User: The target is a putative head-tail joining protein from Brevundimonas, possibly just one domain of it.

Target sequence: MRLGRLDTFIEIVRNGEIGRDEFNTPIYGEAVVVEAMAERVQQSGREYLAADGVQASRRIVFRTHRQPDIRLTDHVRMDGALLNIREVRPVGRLHMELHTEGAAS

Starting minibinder: SREKFRRFMRFIGRAIGKLRGKEARLKELEKLLREHASEFTDDELERALRVNSRLIEFLDEIEKEEEEEEENQ

Predicted starting complex, target first:
């Protein structure tokens, strides 16, 4: 048990309808759907070839308490950086892992 | 600022993680929020309370589950 290791504040963000204007037309945008404390249990970097040169990426695994309705199309925001969610993996009854990847910057 | 809020959340998480028991953790959370209230907006203080109260419930559930596993061995 690593109770003192849940010290990383993360946000799960989702694009979707965030309201309606005065004409009842949907307004779309980014919303924070989860705020949680997590442990960073793994971190690595990789270089990838992209259209305009070598790009770096950063893979981070977050372990946190189980959260319902996290989608692969959501992003994890940590320290202002957005990370793509590649896998949501349950760990036991009470935990889950978010396997994420994003640009190293 | 967002950086100051993130550091505060890390500080709270570590402080309550070092304690055992839901009541002790809740008292520490309330103390820390009171001690730092002038540094943050009401919205930030409410968010800190909400997120860390959920963390405290989670830690309590983990501790109860571990006690059950030890009893079944």
């Amino acid at each position: 048990m690593r109770l003192g290791r849940l010290d990383t504040f993360i946000e799960i963000v989702r694009n979707g309808e965030i309201g309606r204007d005065e004409f009842n037309t949907p307004i779309y945008g980014e919303a924070v759907v989860v705020e949680a404390m997590a442990e960073r249990v793994q971190q690595s970097g990789r270089e990838y070839l992209a259209a305009d040169g070598v790009q770096a990426s950063r893979r981070i695994v977050f372990r946190t308490h189980r959260q319902p309705d996290i989608r692969l199309t959501d992003h994890v925001r940590m320290d202002g950086a957005l990370l793509n969610i590649r896998e949501v993996r349950p760990v036991g009854r009470l935990h889950m892992e978010l396997h994420t990847e994003g640009a190293a910057s | 600022s967002r950086e100051k809020f993130r550091r505060f959340m890390r500080f709270i998480g570590r402080a309550i993680g070092k304690l055992r028991g839901k009541e002790a953790r809740l008292k520490e959370l309330e103390k820390l929020l009171r001690e730092h209230a002038s540094e943050f907006t009401d919205d930030e203080l409410e968010r800190a309370l909400r997120v860390n109260s959920r963390l405290i419930e989670f830690l309590d559930e983990i501790e109860k589950e571990e006690e059950e596993e030890e009893e079944n061995q």

How does the binder sit?

Expert: Every structure and binding effect here is a prediction, with nothing measured. The binder lays helices 1 and 3 across the target's strands and nearby loops. Its F5, M9, V51 and L55 cover a patch formed by target L6, F9 and M37, while its F58 lies among target L6, T64, H65, L94 and H95. Around them, binder arginines pair with target D7, E11, E35 and D79, and binder E65 pairs with target R93.

User: Binder E66, late in helix 3, has no steady target contact. Does the E66Y mutant bind more tightly than the starting design?

Expert: No, it is predicted to bind about as tightly. Tyrosine finds no lasting partner either, so the starting design remains the baseline.

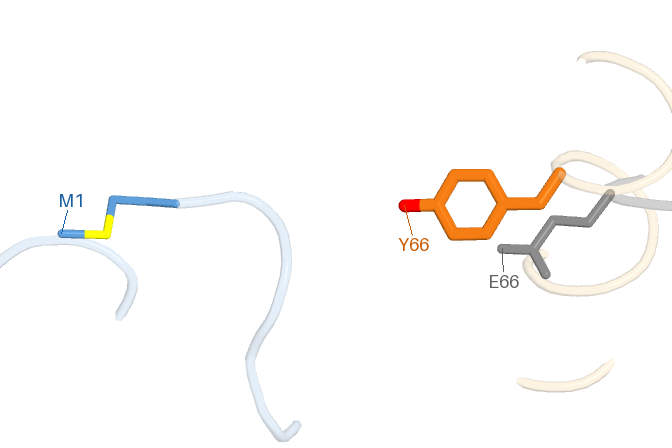
E66Y near target M1, with the old side chain gray, the new one orange and target residues blue. Only one of the repeated predictions is pictured each time, with dashes for its possible hydrogen bonds; the discussion ignores those that don't recur across predictions.

User: G13 in helix 1 only brushes target L6. How should G13A rank against the baseline?

Expert: Far above it in predicted binding. The new methyl group rests against target D7. It probably fills a small gap, and alanine also favors a helix more than flexible glycine does. This mutant becomes the baseline.

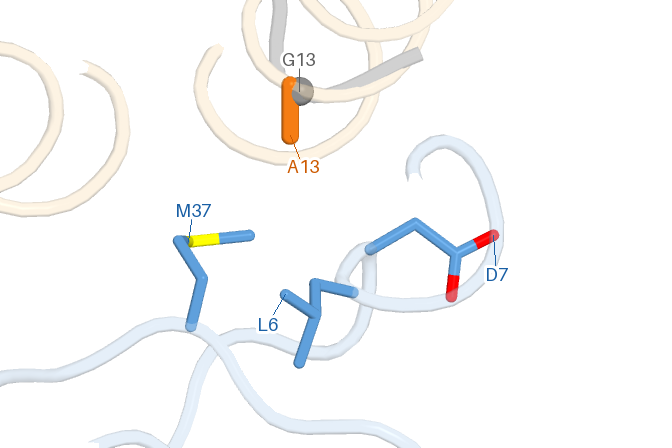
G13A with target L6, D7 and M37.

User: In that baseline, E66 grazes target M1. How's binding affected by E66I?

Expert: Negatively, in the prediction. Isoleucine makes no steady contact, and losing so faint a touch hardly explains the drop. The baseline keeps E66.

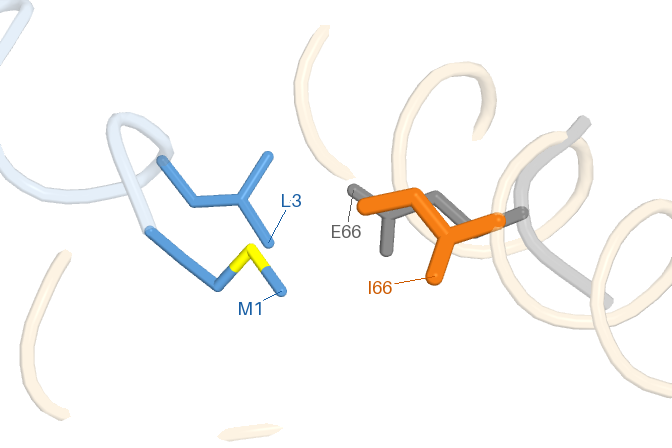
E66I with target M1 and L3.

User: E61 in helix 3 lies against target L94. Does E61K bind more tightly?

Expert: No, far less tightly by prediction, and the mutant has no reliable placement on the target. Target L94 adjoins R93, so reversing the charge plausibly brings two positive groups together. E61 stays.

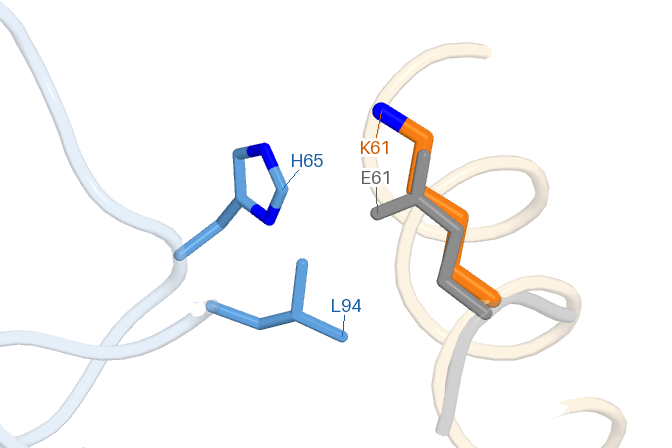
E61K with target H65 and L94.

User: In helix 1, R10 lightly touches target D7 and M37, and G17 skims target L3 and G4. How should R10M with G17I rank?

Expert: Far below the baseline, with no convincing complex predicted. Methionine removes a positive charge near target D7, and isoleucine adds bulk where there may be little room. Either could be responsible, and neither is kept.

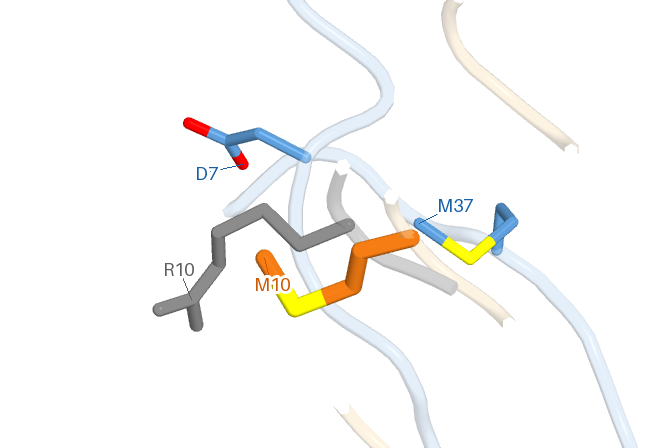
R10M with target D7 and M37.

User: L26 in helix 2 has no steady target contact, and R54 in helix 3 just reaches target E35, H65 and Q67. How's binding affected by L26E plus R54I?

Expert: Positively, according to the prediction, and both enter the baseline. Neither new residue holds a steady contact in this mutant, so the contacts leave the gain unexplained, and the credit can't be divided between them.

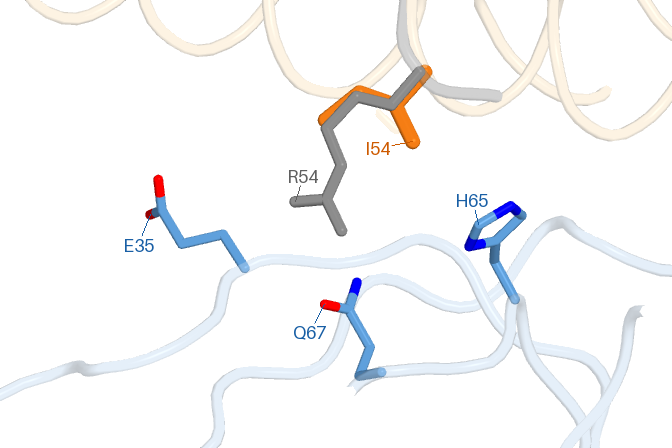
R54I with target E35, H65 and Q67.

User: N52 in helix 3 makes glancing contact with target M37. Does N52Y bind more tightly?

Expert: No, its predicted binding is much weaker, and its position on the target becomes uncertain. A large, rigid ring may not fit beside target M37. N52 stays.

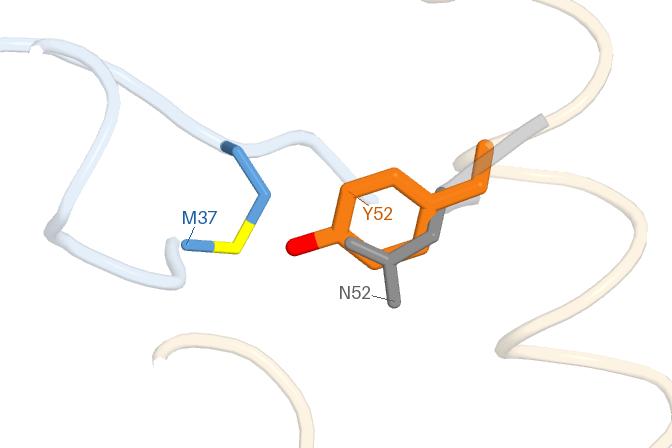
N52Y with target M37.

User: Its neighbor V51 nestles against target E35, A36 and M37. Where should V51Y rank?

Expert: Far below the baseline in predicted binding, with no dependable docking arrangement. Valine sits close against that strand, so tyrosine likely props the surfaces apart. The baseline keeps valine.

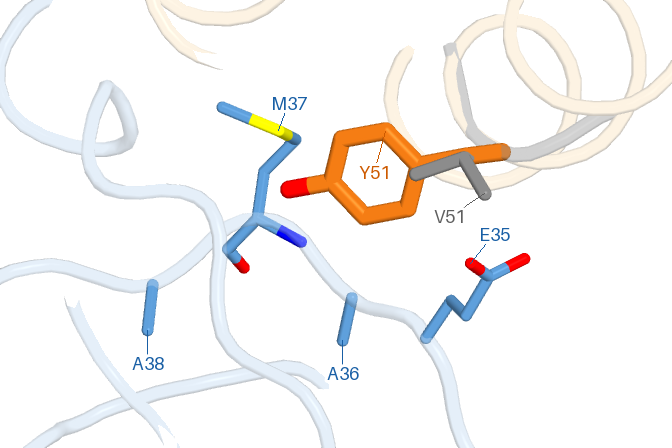
V51Y laid onto the earlier design's pose, with target E35, A36, M37 and A38.

User: Binder M9 in helix 1 presses on target F9 and M37, and E61 still rests on target L94. How's binding affected by M9L with E61R?

Expert: Very negatively, the prediction says, leaving no trustworthy pose. Arginine repeats the charge reversal of E61K, which might be enough alone. Branched leucine could also fit less well than methionine, but this pair can't show that. Both are dropped.

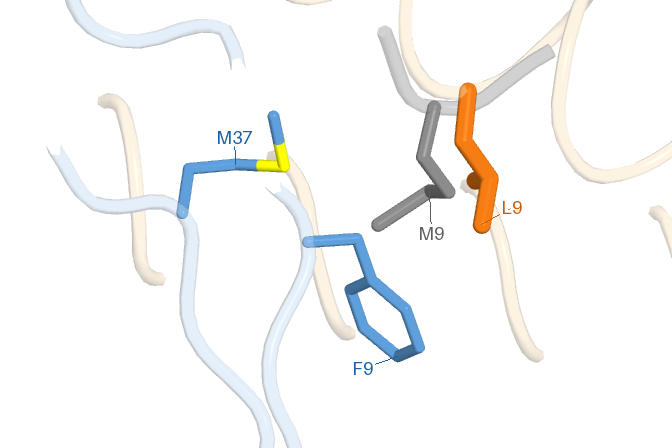
M9L with target F9 and M37.

User: Does M9A alone, at that same contact with target F9 and M37, bind more tightly?

Expert: No, it is expected to bind far less tightly, and no clear binding mode emerges. Alanine probably leaves a hollow where methionine's long, flexible chain covers those hydrophobic residues. M9 stays.

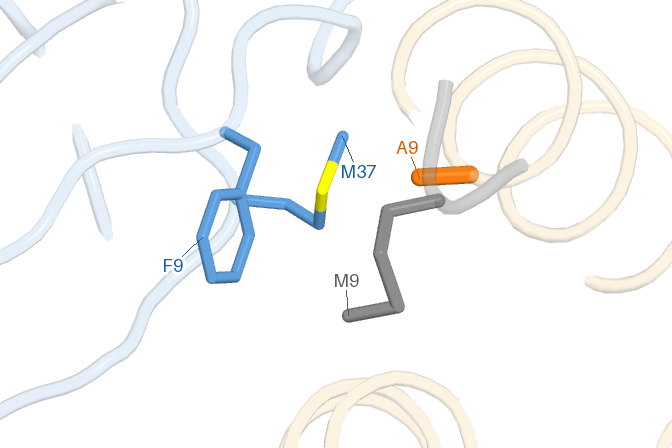
M9A with target F9 and M37.

User: F58 in helix 3 is surrounded by target L6, T64, H65, L94 and H95. How should F58Y rank?

Expert: Above the baseline in predicted binding. The ring keeps those neighbors, and tyrosine adds hydrogen bonds to the backbone of target T64 and to target H95. Its hydroxyl likely satisfies polar groups that phenylalanine can only cover. Elsewhere, binder R10 settles against target D7. F58Y is carried forward.

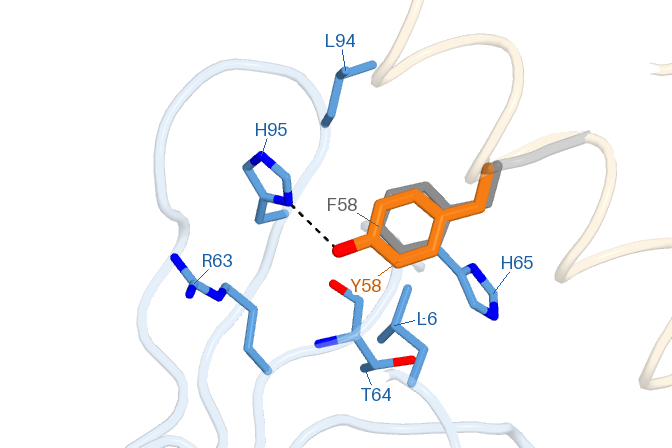
F58Y with target L6, R63, T64, H65, L94 and H95.

User: With R10 now resting on target D7, how's binding affected by R10F?

Expert: The predicted effect is strongly negative, and the complex can't be placed with confidence. A bulky, uncharged ring is probably a poor neighbor for aspartate. The earlier R10M pair also removed this charge, though with a second mutation alongside. R10 stays.

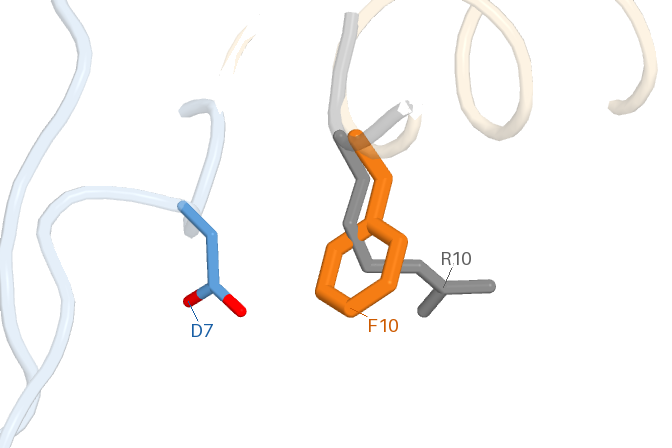
R10F laid onto the earlier design's pose, with target D7.

User: Y58 has that packing and hydrogen bonding, and I62, a turn along, leans on target H95. Does Y58K with I62Y bind more tightly?

Expert: No, far less tightly in the prediction, with no credible pose. Lysine gives up the ring and hydroxyl that seem to suit the pocket, while tyrosine at 62 may crowd target H95. Their effects can't be separated, and the baseline stands.

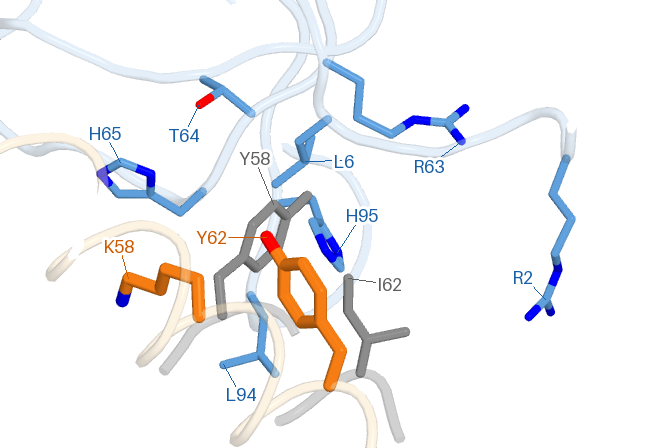
Y58K and I62Y with target R2, L6, R63, T64, H65, L94 and H95.

User: E61 now forms a salt bridge with target R93 as well as touching L94. How should E61D rank?

Expert: About level with the baseline in predicted binding. The shorter aspartate still touches target L94 but loses the bridge. Taken with the lysine and arginine mutants, this suggests that avoiding positive charge matters more than that particular bridge. E61 is retained.

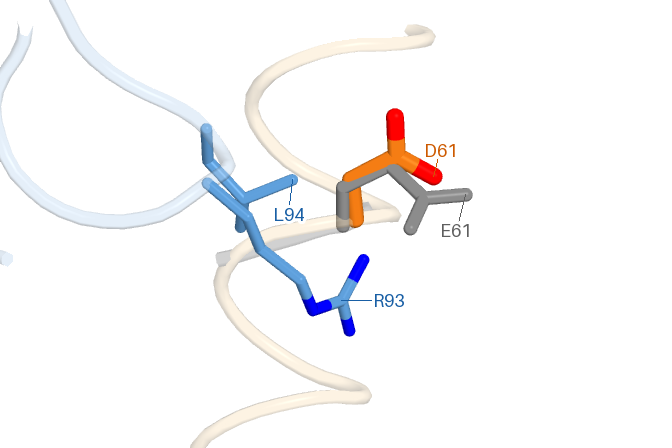
E61D with target R93 and L94.

User: N52 still only grazes target M37. How's binding affected by N52L?

Expert: It isn't, really, as far as the prediction goes. Leucine makes fuller contact with target M37 without a clear gain. The site seems to accept a medium-sized side chain, though not tyrosine's ring. The baseline is unchanged.

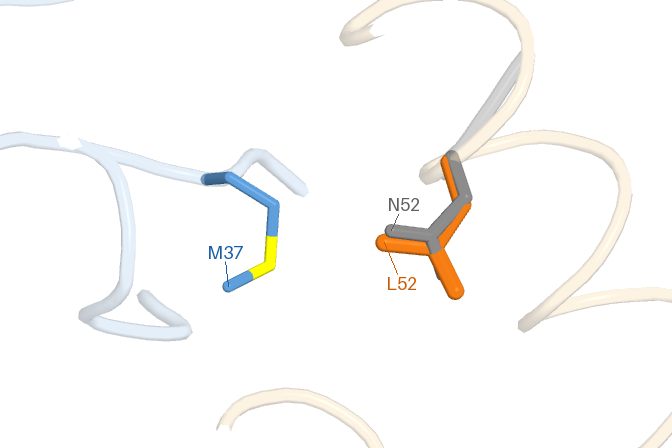
N52L with target M37.

User: L55 in helix 3 spans target L6 and M37. Does L55A bind more tightly?

Expert: No, about as tightly in the model. Alanine keeps contact with target M37 and loses L6, while binder I62 picks up target M1. That may compensate, or leucine's bulk may simply contribute little. L55 remains.

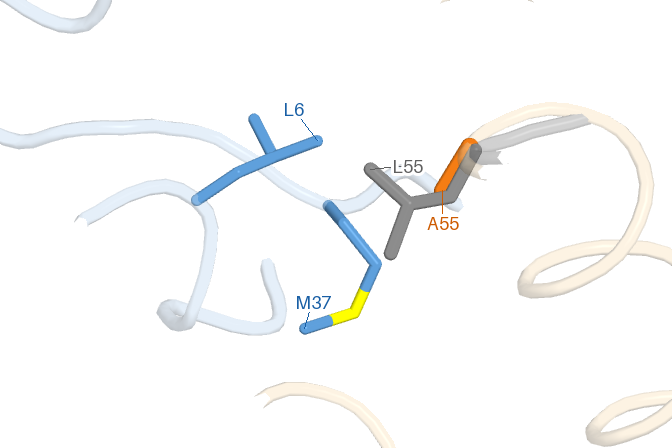
L55A with target L6 and M37.

User: Binder R2, at the start of helix 1, sits near the like-charged target R77. How should R2T rank?

Expert: Roughly level in predicted binding. Threonine removes that pairing and has no steady contact itself, while binder S1 gains a hydrogen bond to target E11. Any repulsion at this edge is probably mild, and the mutation isn't adopted.

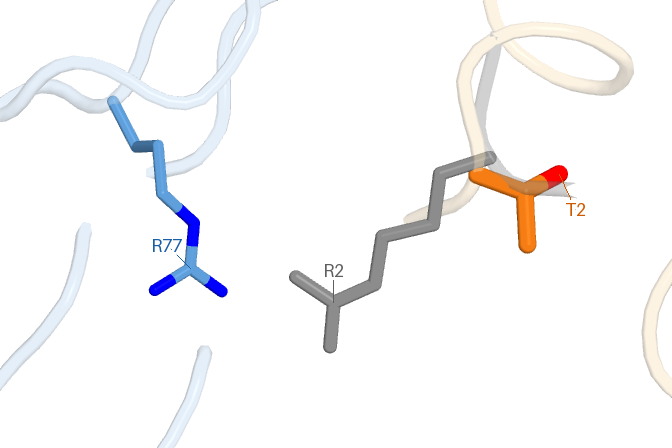
R2T with target R77.

User: Which design comes out best overall?

Expert: The one carrying G13A, L26E, R54I and F58Y. It is predicted to bind far better than the start, with a confidently modelled interface in which binder I54 now lies against target H65.

Final sequence: SREKFRRFMRFIARAIGKLRGKEAREKELEKLLREHASEFTDDELERALRVNSILIEYLDEIEKEEEEEEENQ

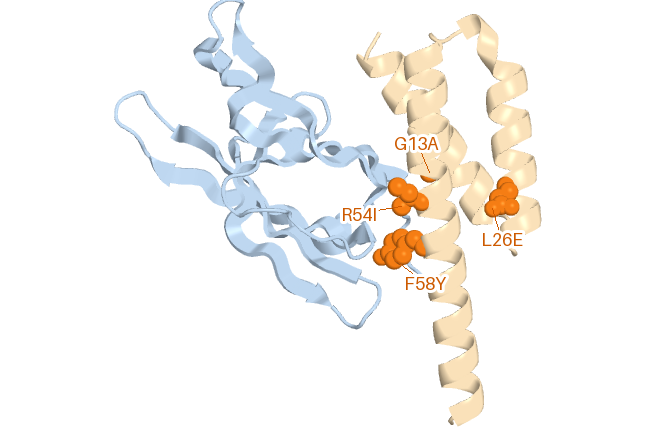
The whole final complex, with the target pale blue, the binder pale orange and side chains that differ from the start as orange spheres.

User: What does this target want from a binder?

Expert: On helix 1, the predictions favor methionine at 9 over target F9 and M37, with alanine rather than glycine at 13 and arginine at 10 beside target D7. On helix 3, they favor a compact hydrophobic residue such as valine at 51, tyrosine at 58 to pack and hydrogen bond by target T64 and H95, and an acidic residue at 61 near target R93. Binder R6, R14, R47 and R50 make salt bridges to the target's acidic residues, though no mutant tests them, and L26E and R54I are supported only as a pair.

Binder positions 2 and 55 tolerate smaller residues, and 52 accepts leucine. The predictions argue against positive charge at 61, alanine at 9, isoleucine at 66, and aromatic rings at 10, 51 or 52.